# Editing an antibody Fv against a Halococcus phage repressor protein

Target, the phage repressor protein from Halococcus: MDYPILQFLADLDGYWIKPASMCLNLPYGRQAVASHCATLAEHGLVERHTDVAAYRIVEKGRAYLQNELSVEDLRETSDENDKDEDEDGDESG

Starting Fv, with heavy (HC) and light (LC) chains each numbered sequentially: VH: QVQLQETGGGLVQPGASMKLSCKASGFTFSRYSMYWVRQRPGQGLEWVAWIGSSSGRTDYNDKVKGRATITRDTSSNTAYLQMSSLTSEDTAVYYCARLTGDEHYWGQGTTVTVSS VL: DIVLTQTPLTLPVSPGQRATISCRASQSLYEDIIGILQWYQQKPGQPPKLLVYWVSRLASGVPARFSGSGSGTDFTLTIHPVEPEDFATYFCQQRRLYRLTFGGGTKLEIK

Predicted structure:
Amino acid sequence: MDYPILQFLADLDGYWIKPASMCLNLPYGRQAVASHCATLAEHGLVERHTDVAAYRIVEKGRAYLQNELSVEDLRETSDENDKDEDEDGDESG
Amino acid sequence: QVQLQETGGGLVQPGASMKLSCKASGFTFSRYSMYWVRQRPGQGLEWVAWIGSSSGRTDYNDKVKGRATITRDTSSNTAYLQMSSLTSEDTAVYYCARLTGDEHYWGQGTTVTVSS
Amino acid sequence: DIVLTQTPLTLPVSPGQRATISCRASQSLYEDIIGILQWYQQKPGQPPKLLVYWVSRLASGVPARFSGSGSGTDFTLTIHPVEPEDFATYFCQQRRLYRLTFGGGTKLEIK
Repeated sequence: MDYPILQFLADLDGYWIKPASMCLNLPYGRQAVASHCATLAEHGLVERHTDVAAYRIVEKGRAYLQNELSVEDLRETSDENDKDEDEDGDESG
Repeated sequence: QVQLQETGGGLVQPGASMKLSCKASGFTFSRYSMYWVRQRPGQGLEWVAWIGSSSGRTDYNDKVKGRATITRDTSSNTAYLQMSSLTSEDTAVYYCARLTGDEHYWGQGTTVTVSS
Repeated sequence: DIVLTQTPLTLPVSPGQRATISCRASQSLYEDIIGILQWYQQKPGQPPKLLVYWVSRLASGVPARFSGSGSGTDFTLTIHPVEPEDFATYFCQQRRLYRLTFGGGTKLEIK
């Protein structure tokens, strides 16, 4: 689902579109499209509009479609998981 | 430094075919859709064709559908427009364009003249 | 396809005055795709130049005397004050999915 959504948004060339309109052009339900767009936005592959539930492709998303992102690019730690935040394992049990 | 250069215009006979080229530079060509837009003498702008960046899809103005083909070659950063069965109504300046959100880039155009 | 109808076809104005150009769409241009209405300026022998994108946002380097507004089917480009370099032809343009349509143009002429 994510790849077809990204392809659709890339072909729209950075115009904003709502999930309701995407689902008229893709074989998916509105709620599923909206959920996946939110996830894609969390990963920085698309941008969510500040005022409405609409999305557009960004350069990172274009690179993803071309298989030009590294594993490090996909794992950026700024917003999701800081792997090294748990340092308390030194305590005995 | 995005640049688009159209070539392949000129004088053609009615009923002939043409193939226009659009050479691109200054951006990652494979990541962006491309448009062909034309302007007949003394008239407004008319969309001709679109080719997608990711899906391989194309779309055409109904006035040219069936006789126009847009293609691209990502290895040479070139988009093409081929049209057949030309008439005097196809006489125009043909532009290629990259039209993304807030960044619109146009070539200088190439003139096709179909003698009547 | 969506038809864009521009009025007037020719707009004579004097430098320093306000110019108002209208673009009417044959059907509503949203609410599904936001900001799909653009305005271009074109001078003879040149390709079009983007002035306004997404209804009301100025393209880079465009002076603040240009402004766009509108919604639904009715959109407006305003130039205030008109400067000598603004005499040109102006087009509205919409995009629905991959298909573009343009207004017929408004020629801004010196009065």

All structures and binding changes here are computed predictions, not laboratory measurements.

## HC S to G at position 33, D to E at position 102

How do these edits affect the predicted favourability of binding?

Result: It falls sharply, so the starting design remains the reference. HC S33 hydrogen-bonds to target D13 through backbone and side chain, while HC D102 has no steady contact. The variant cannot be placed reliably. Losing the serine hydroxyl may matter, but neither edit is isolated.

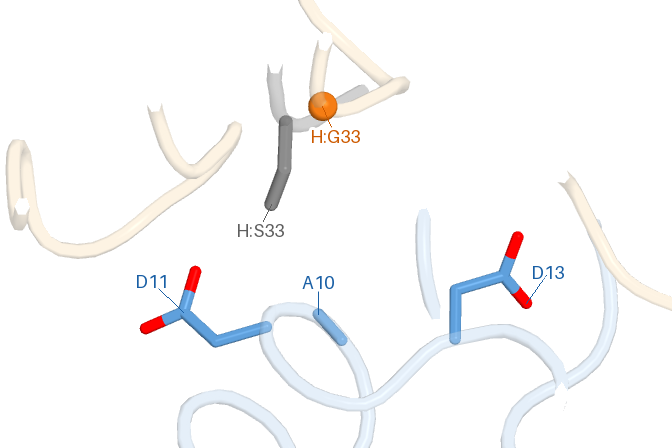
HC S to G at position 33, with the old residue gray, the new orange, and target A10, D11 and D13 blue. The close-ups each come from a single predicted structure, whose polar contacts are dashed; the discussion ignores those that don't recur across predictions.

## HC Y to E at position 35, G to D at 52, S to H at 54; LC E to D at 31

Would I regret ordering this variant?

Result: Probably; predicted binding is far worse. HC Y35 and G52 graze target D13 and D11 respectively, while the backbones of HC S54 and LC E31 bond to target D11 and K18. No dependable pose emerges afterwards, possibly because the added acids repel those aspartates.

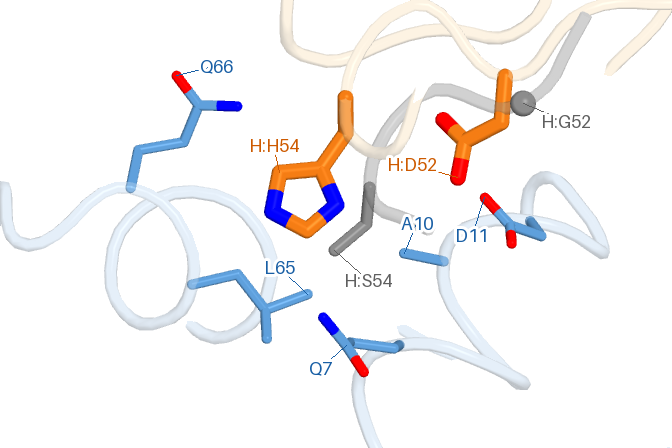
HC S to H at position 54 and G to D at 52, overlaid on the reference pose near target Q7, D11 and Q66.

## HC R to Y at position 31, T to S at position 100

Judge this variant: does predicted binding drop?

Result: No, it climbs, and this becomes the reference. HC Y31 gives up arginine's salt bridges to target E59 and E68, but packs across E59, R62, A63, Q66 and E68, hydrogen-bonds to E68 and keeps the backbone bond to R62. HC S100 eases away from target D13, and HC S54 loses its bond to target D11. Broader packing may outweigh the losses, though either edit could contribute.

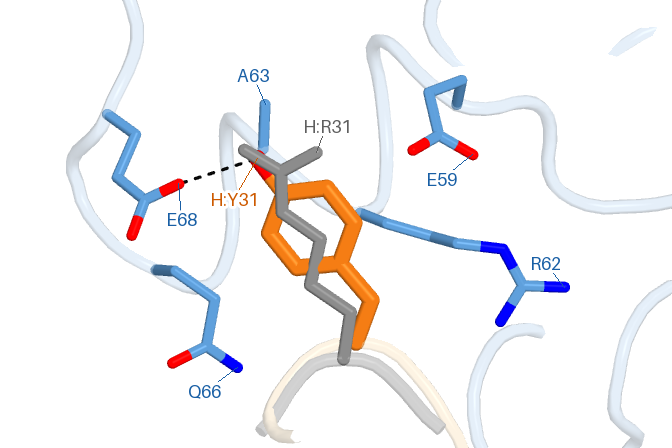
HC R to Y at position 31, with target E59, R62, A63, Q66 and E68.

## HC S to E at position 33, G to D at position 52

What happens to the computed favourability of binding?

Result: It drops steeply. HC S33 bonds to target D13, and HC G52 lies beside target D11. The variant has no trustworthy pose; carboxylates facing carboxylates are a plausible cause.

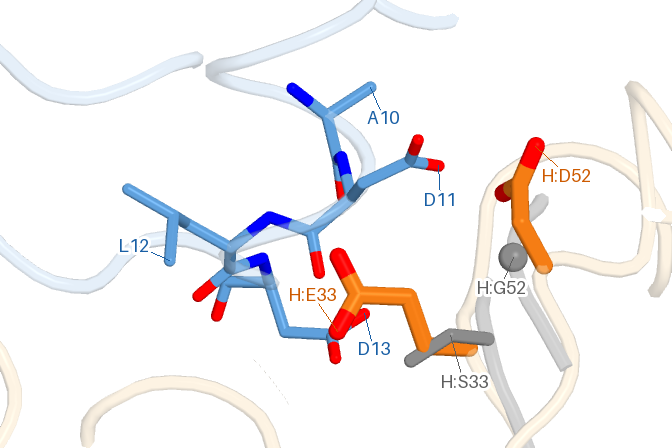
HC S to E at position 33 and G to D at 52, overlaid on the reference pose beside target A10 through D13.

## HC Y to G at position 31, S to D at 53, S to R at 54, S to T at 100

Are these edits an order I'd regret?

Result: Probably; modelled binding gets much worse. Glycine removes the broadly packed HC Y31 ring, and an acid replaces HC S53, whose backbone bonds to target D11. Either could hurt, but the new contacts are too uncertain to tell.

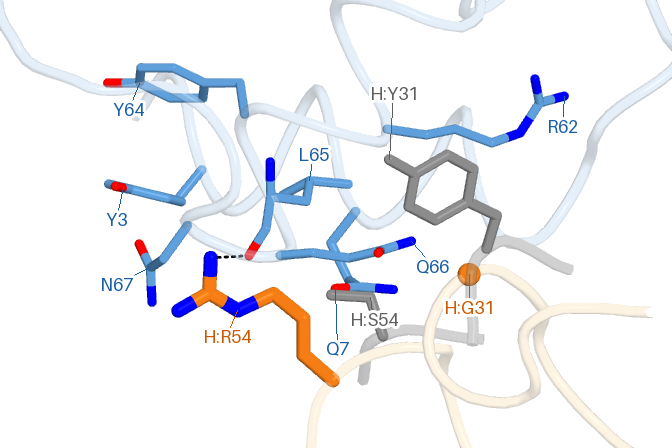
HC Y to G at position 31 and S to R at 54, with target residues including Q7, R62 and Q66.

## HC Y to F at position 31; LC I to N at position 34

Does predicted binding drop with this pair?

Result: Yes, it drops. Without the hydroxyl, HC F31 loses target E68 but keeps its other contacts. LC N34 loses isoleucine's packing against target W16 and H49 and its backbone bond to W16. Both losses may count.

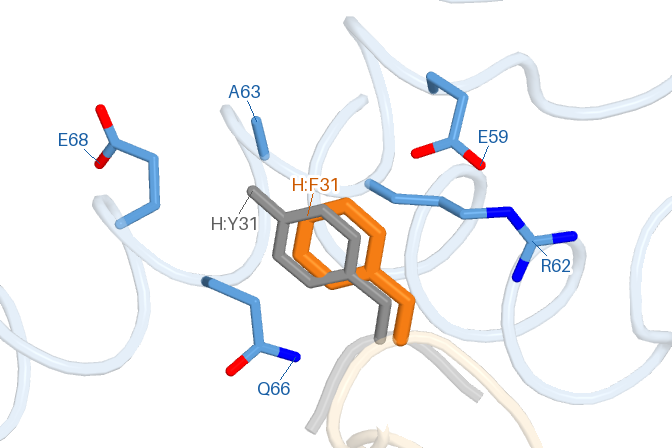
HC Y to F at position 31, with target E59, R62, A63, Q66 and E68.

## HC Y to Q at position 35

How does the predicted favourability of binding respond?

Result: It is essentially unaffected, and the edit is not kept. HC Y35 only brushes target D13, and glutamine makes no lasting contact. The ring appears dispensable, although some LC contacts also slip.

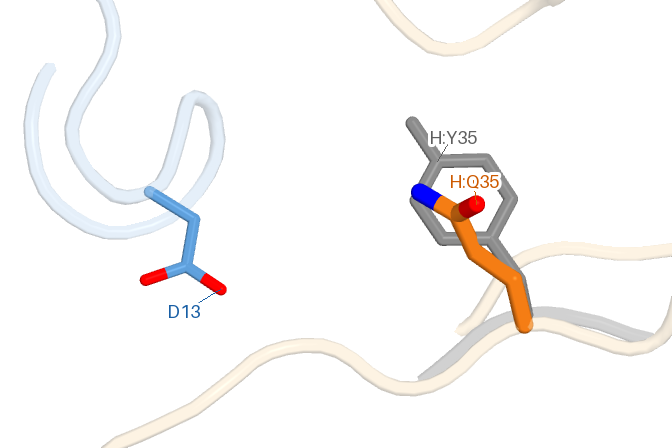
HC Y to Q at position 35, near target D13.

## HC S to Y at position 30, Y to A at position 32

Would I regret ordering this pair, binding-wise?

Result: Probably; predicted binding is much weaker. The HC S30 backbone bonds to target Q66, while HC Y32 bonds to target E59 and rests against R62. Alanine lacks that ring and hydroxyl, which may help explain why no reliable pose forms.

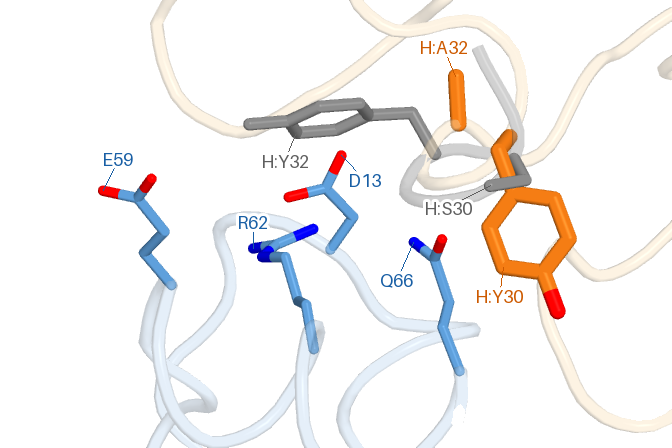
HC Y to A at position 32 and S to Y at 30, with target D13, E59, R62 and Q66.

## HC Y to L at position 32; LC L to F at position 97

Judge these edits: does computed binding fall?

Result: Yes, a long way. HC Y32 again loses its ring, and a larger side chain replaces LC L97, which sits against target F8 and N25. With the resulting pose uncertain, phenylalanine's own effect is unknown.

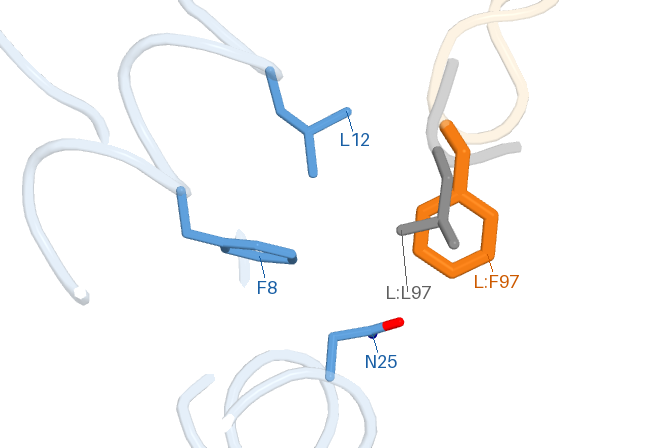
LC L to F at position 97, with target F8, L12 and N25.

## LC Y to D at position 98

What does this edit do to the modelled favourability of binding?

Result: It goes down sharply. LC Y98 packs against target D11, whereas aspartate merely grazes target L12. Lost packing and added negative charge near D11 probably outweigh the new HC hydrogen bonds to that residue.

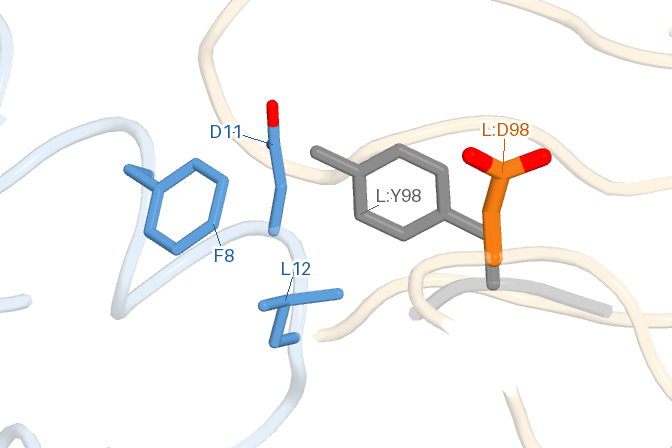
LC Y to D at position 98, with target F8, D11 and L12.

## HC G to A at position 101

Is this edit something I'd regret ordering?

Result: No, predicted binding improves, making this the reference. HC A101 keeps the backbone bond to target D13 and adds packing against G14 and Y15. Its methyl group seems to fill a small space without disturbing the backbone pairing.

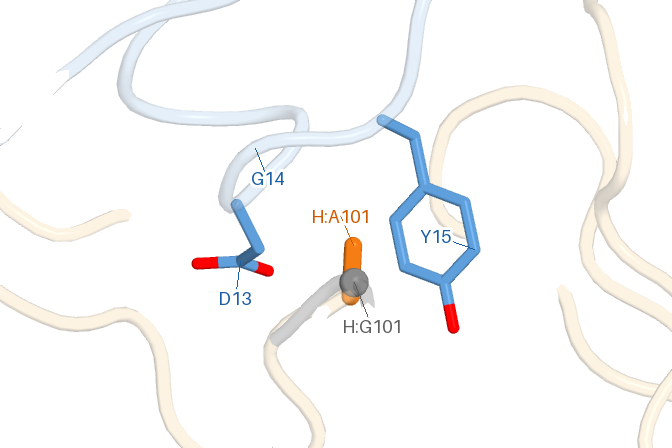
HC G to A at position 101, with target D13, G14 and Y15.

## HC G to P at position 52

Does this variant's predicted binding drop?

Result: Yes, steeply. Like glycine, proline only skims target D11, but HC S33 and S55 lose their hydrogen bonds to target D13 and D11 respectively. HC S53 gains bonds, apparently too little compensation. Proline's rigid backbone may distort the surrounding loops.

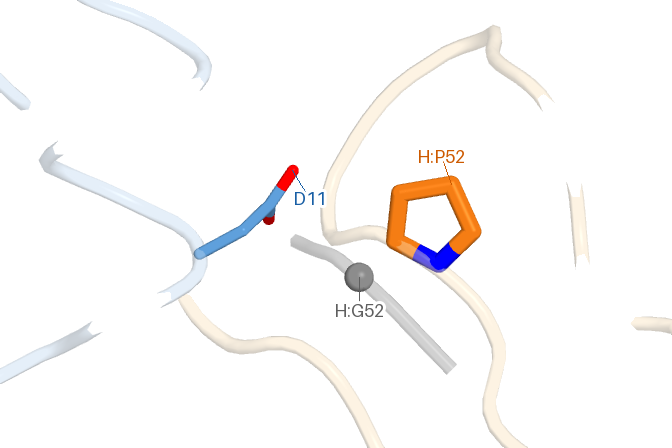
HC G to P at position 52, beside target D11.

## LC G to V at position 35

How is the computed favourability of binding affected?

Result: It stays about level, and the reference stands. LC G35 scarcely reaches target Y15 and valine has no steady partner, suggesting this position contributes little.

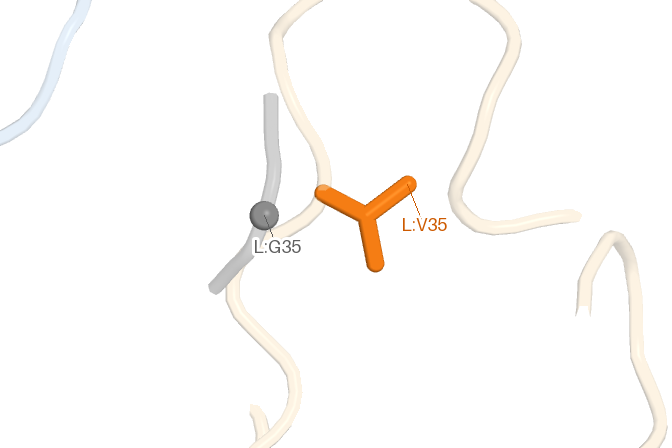
LC G to V at position 35, with the reference overlaid on the new pose and no target residue close enough to draw.

## HC S to G at position 55; LC I to P at 36, W to M at 54, R to K at 57

Would I regret ordering this combination?

Result: No, modelled binding improves, and the reference takes on all four edits. HC G55 loses serine's bond to target D11, LC P36 loosens from target Y15, and LC M54 keeps target W16 but loses R56. LC position 57 has no steady contact either way.

These losses do not explain the gain. It may arise elsewhere: HC S53 now bonds to target Q7, the LC E31 backbone bonds to target S21, and LC I33 packs against target Y15.

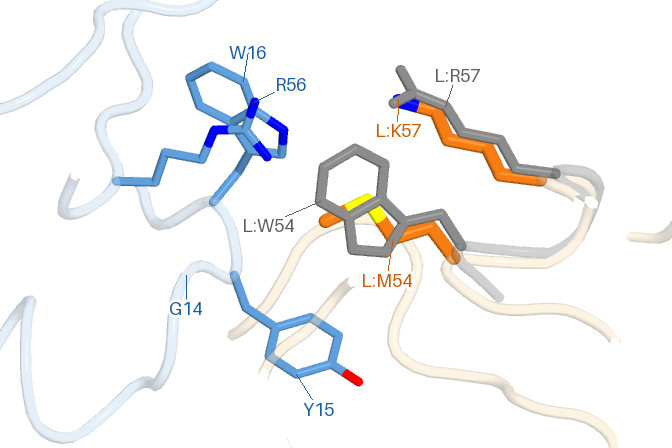
LC W to M at position 54 and R to K at 57, with target G14, Y15, W16 and R56.

## HC G to L at position 52, S to K at position 100

Judge this pair: does predicted binding weaken?

Result: Yes, greatly. HC G52 lightly touches target D11, and HC S100 brushes target D13 and R62. The variant finds no convincing placement, perhaps because the longer side chains crowd these sites.

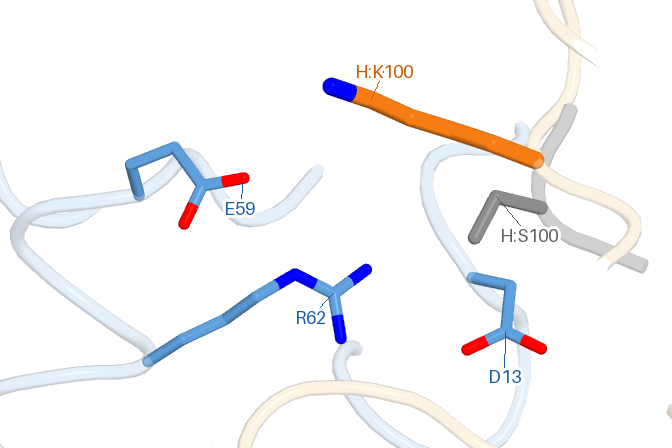
HC S to K at position 100, with target D13, E59 and R62.

## HC Y to L at position 31, Y to P at 35, A to L at 101; LC D to E at 32

Which way does the predicted favourability of binding move?

Result: It goes down. HC L31 retains target R62 and Q66 but loses E59, A63 and E68. HC L101 keeps alanine's contacts, while HC position 35 and LC position 32 remain marginal. The missing tyrosine is a plausible cause, though not an isolated one.

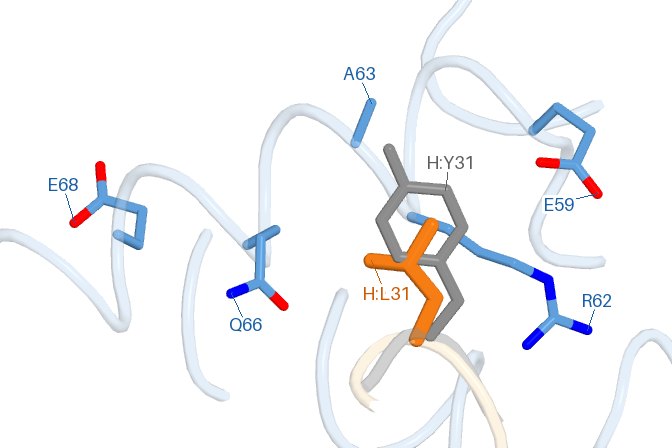
HC Y to L at position 31, with target E59, R62, A63, Q66 and E68.

## HC Y to L at position 32

Is this edit on its own an order I'd regret?

Result: Probably; computed binding is far worse. Leucine loses both the bond to target E59 and the packing against R62, and neighbouring HC Y31 sheds contacts too. New contacts with target D13 do not compensate. HC Y32 appears to brace this part of the loop.

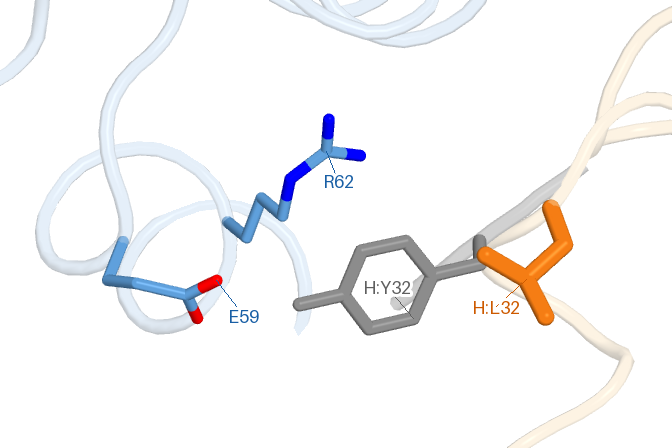
HC Y to L at position 32, with target E59 and R62.

## The final design and what the target favours

The best design, predicted to bind far better than the start: VH: QVQLQETGGGLVQPGASMKLSCKASGFTFSYYSMYWVRQRPGQGLEWVAWIGSSGGRTDYNDKVKGRATITRDTSSNTAYLQMSSLTSEDTAVYYCARLSADEHYWGQGTTVTVSS VL: DIVLTQTPLTLPVSPGQRATISCRASQSLYEDIIGPLQWYQQKPGQPPKLLVYMVSKLASGVPARFSGSGSGTDFTLTIHPVEPEDFATYFCQQRRLYRLTFGGGTKLEIK

It carries HC Y31, G55, S100 and A101, and LC P36, M54 and K57. Only the benefit of HC A101 is isolated.

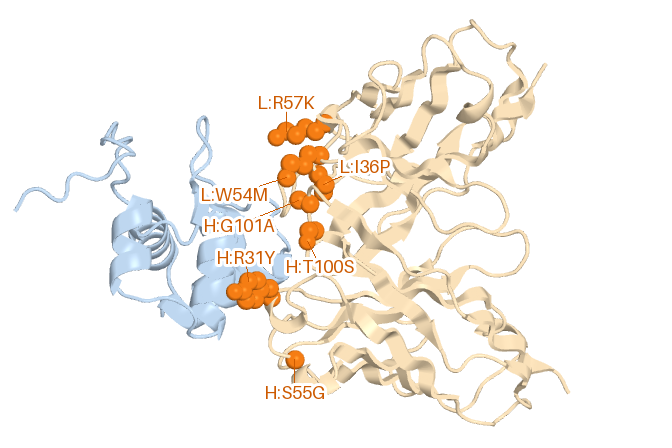
The final complex, with the target pale blue, the binder pale orange and changed side chains as orange spheres.

The predictions favour tyrosines at HC 31 and 32, with rings against target R62 and hydrogen bonds to E68 and E59. Around target D11 and D13, they favour small residues: serine at HC 33 and 53, glycine at HC 52, and alanine at HC 101, which also reaches target G14 and Y15.

At LC 98 they favour tyrosine against target D11 and L12. LC R95, never edited, forms a salt bridge with target D13. Hydrophobic LC I33, I34 and M54 cover target Y15 and W16, and LC L97 meets target F8 and N25.

The predictions argue against new acids near target D11 and D13, proline or bulk at HC 52, and removing the tyrosine at HC 31 or 32, though much of this evidence comes from combined edits.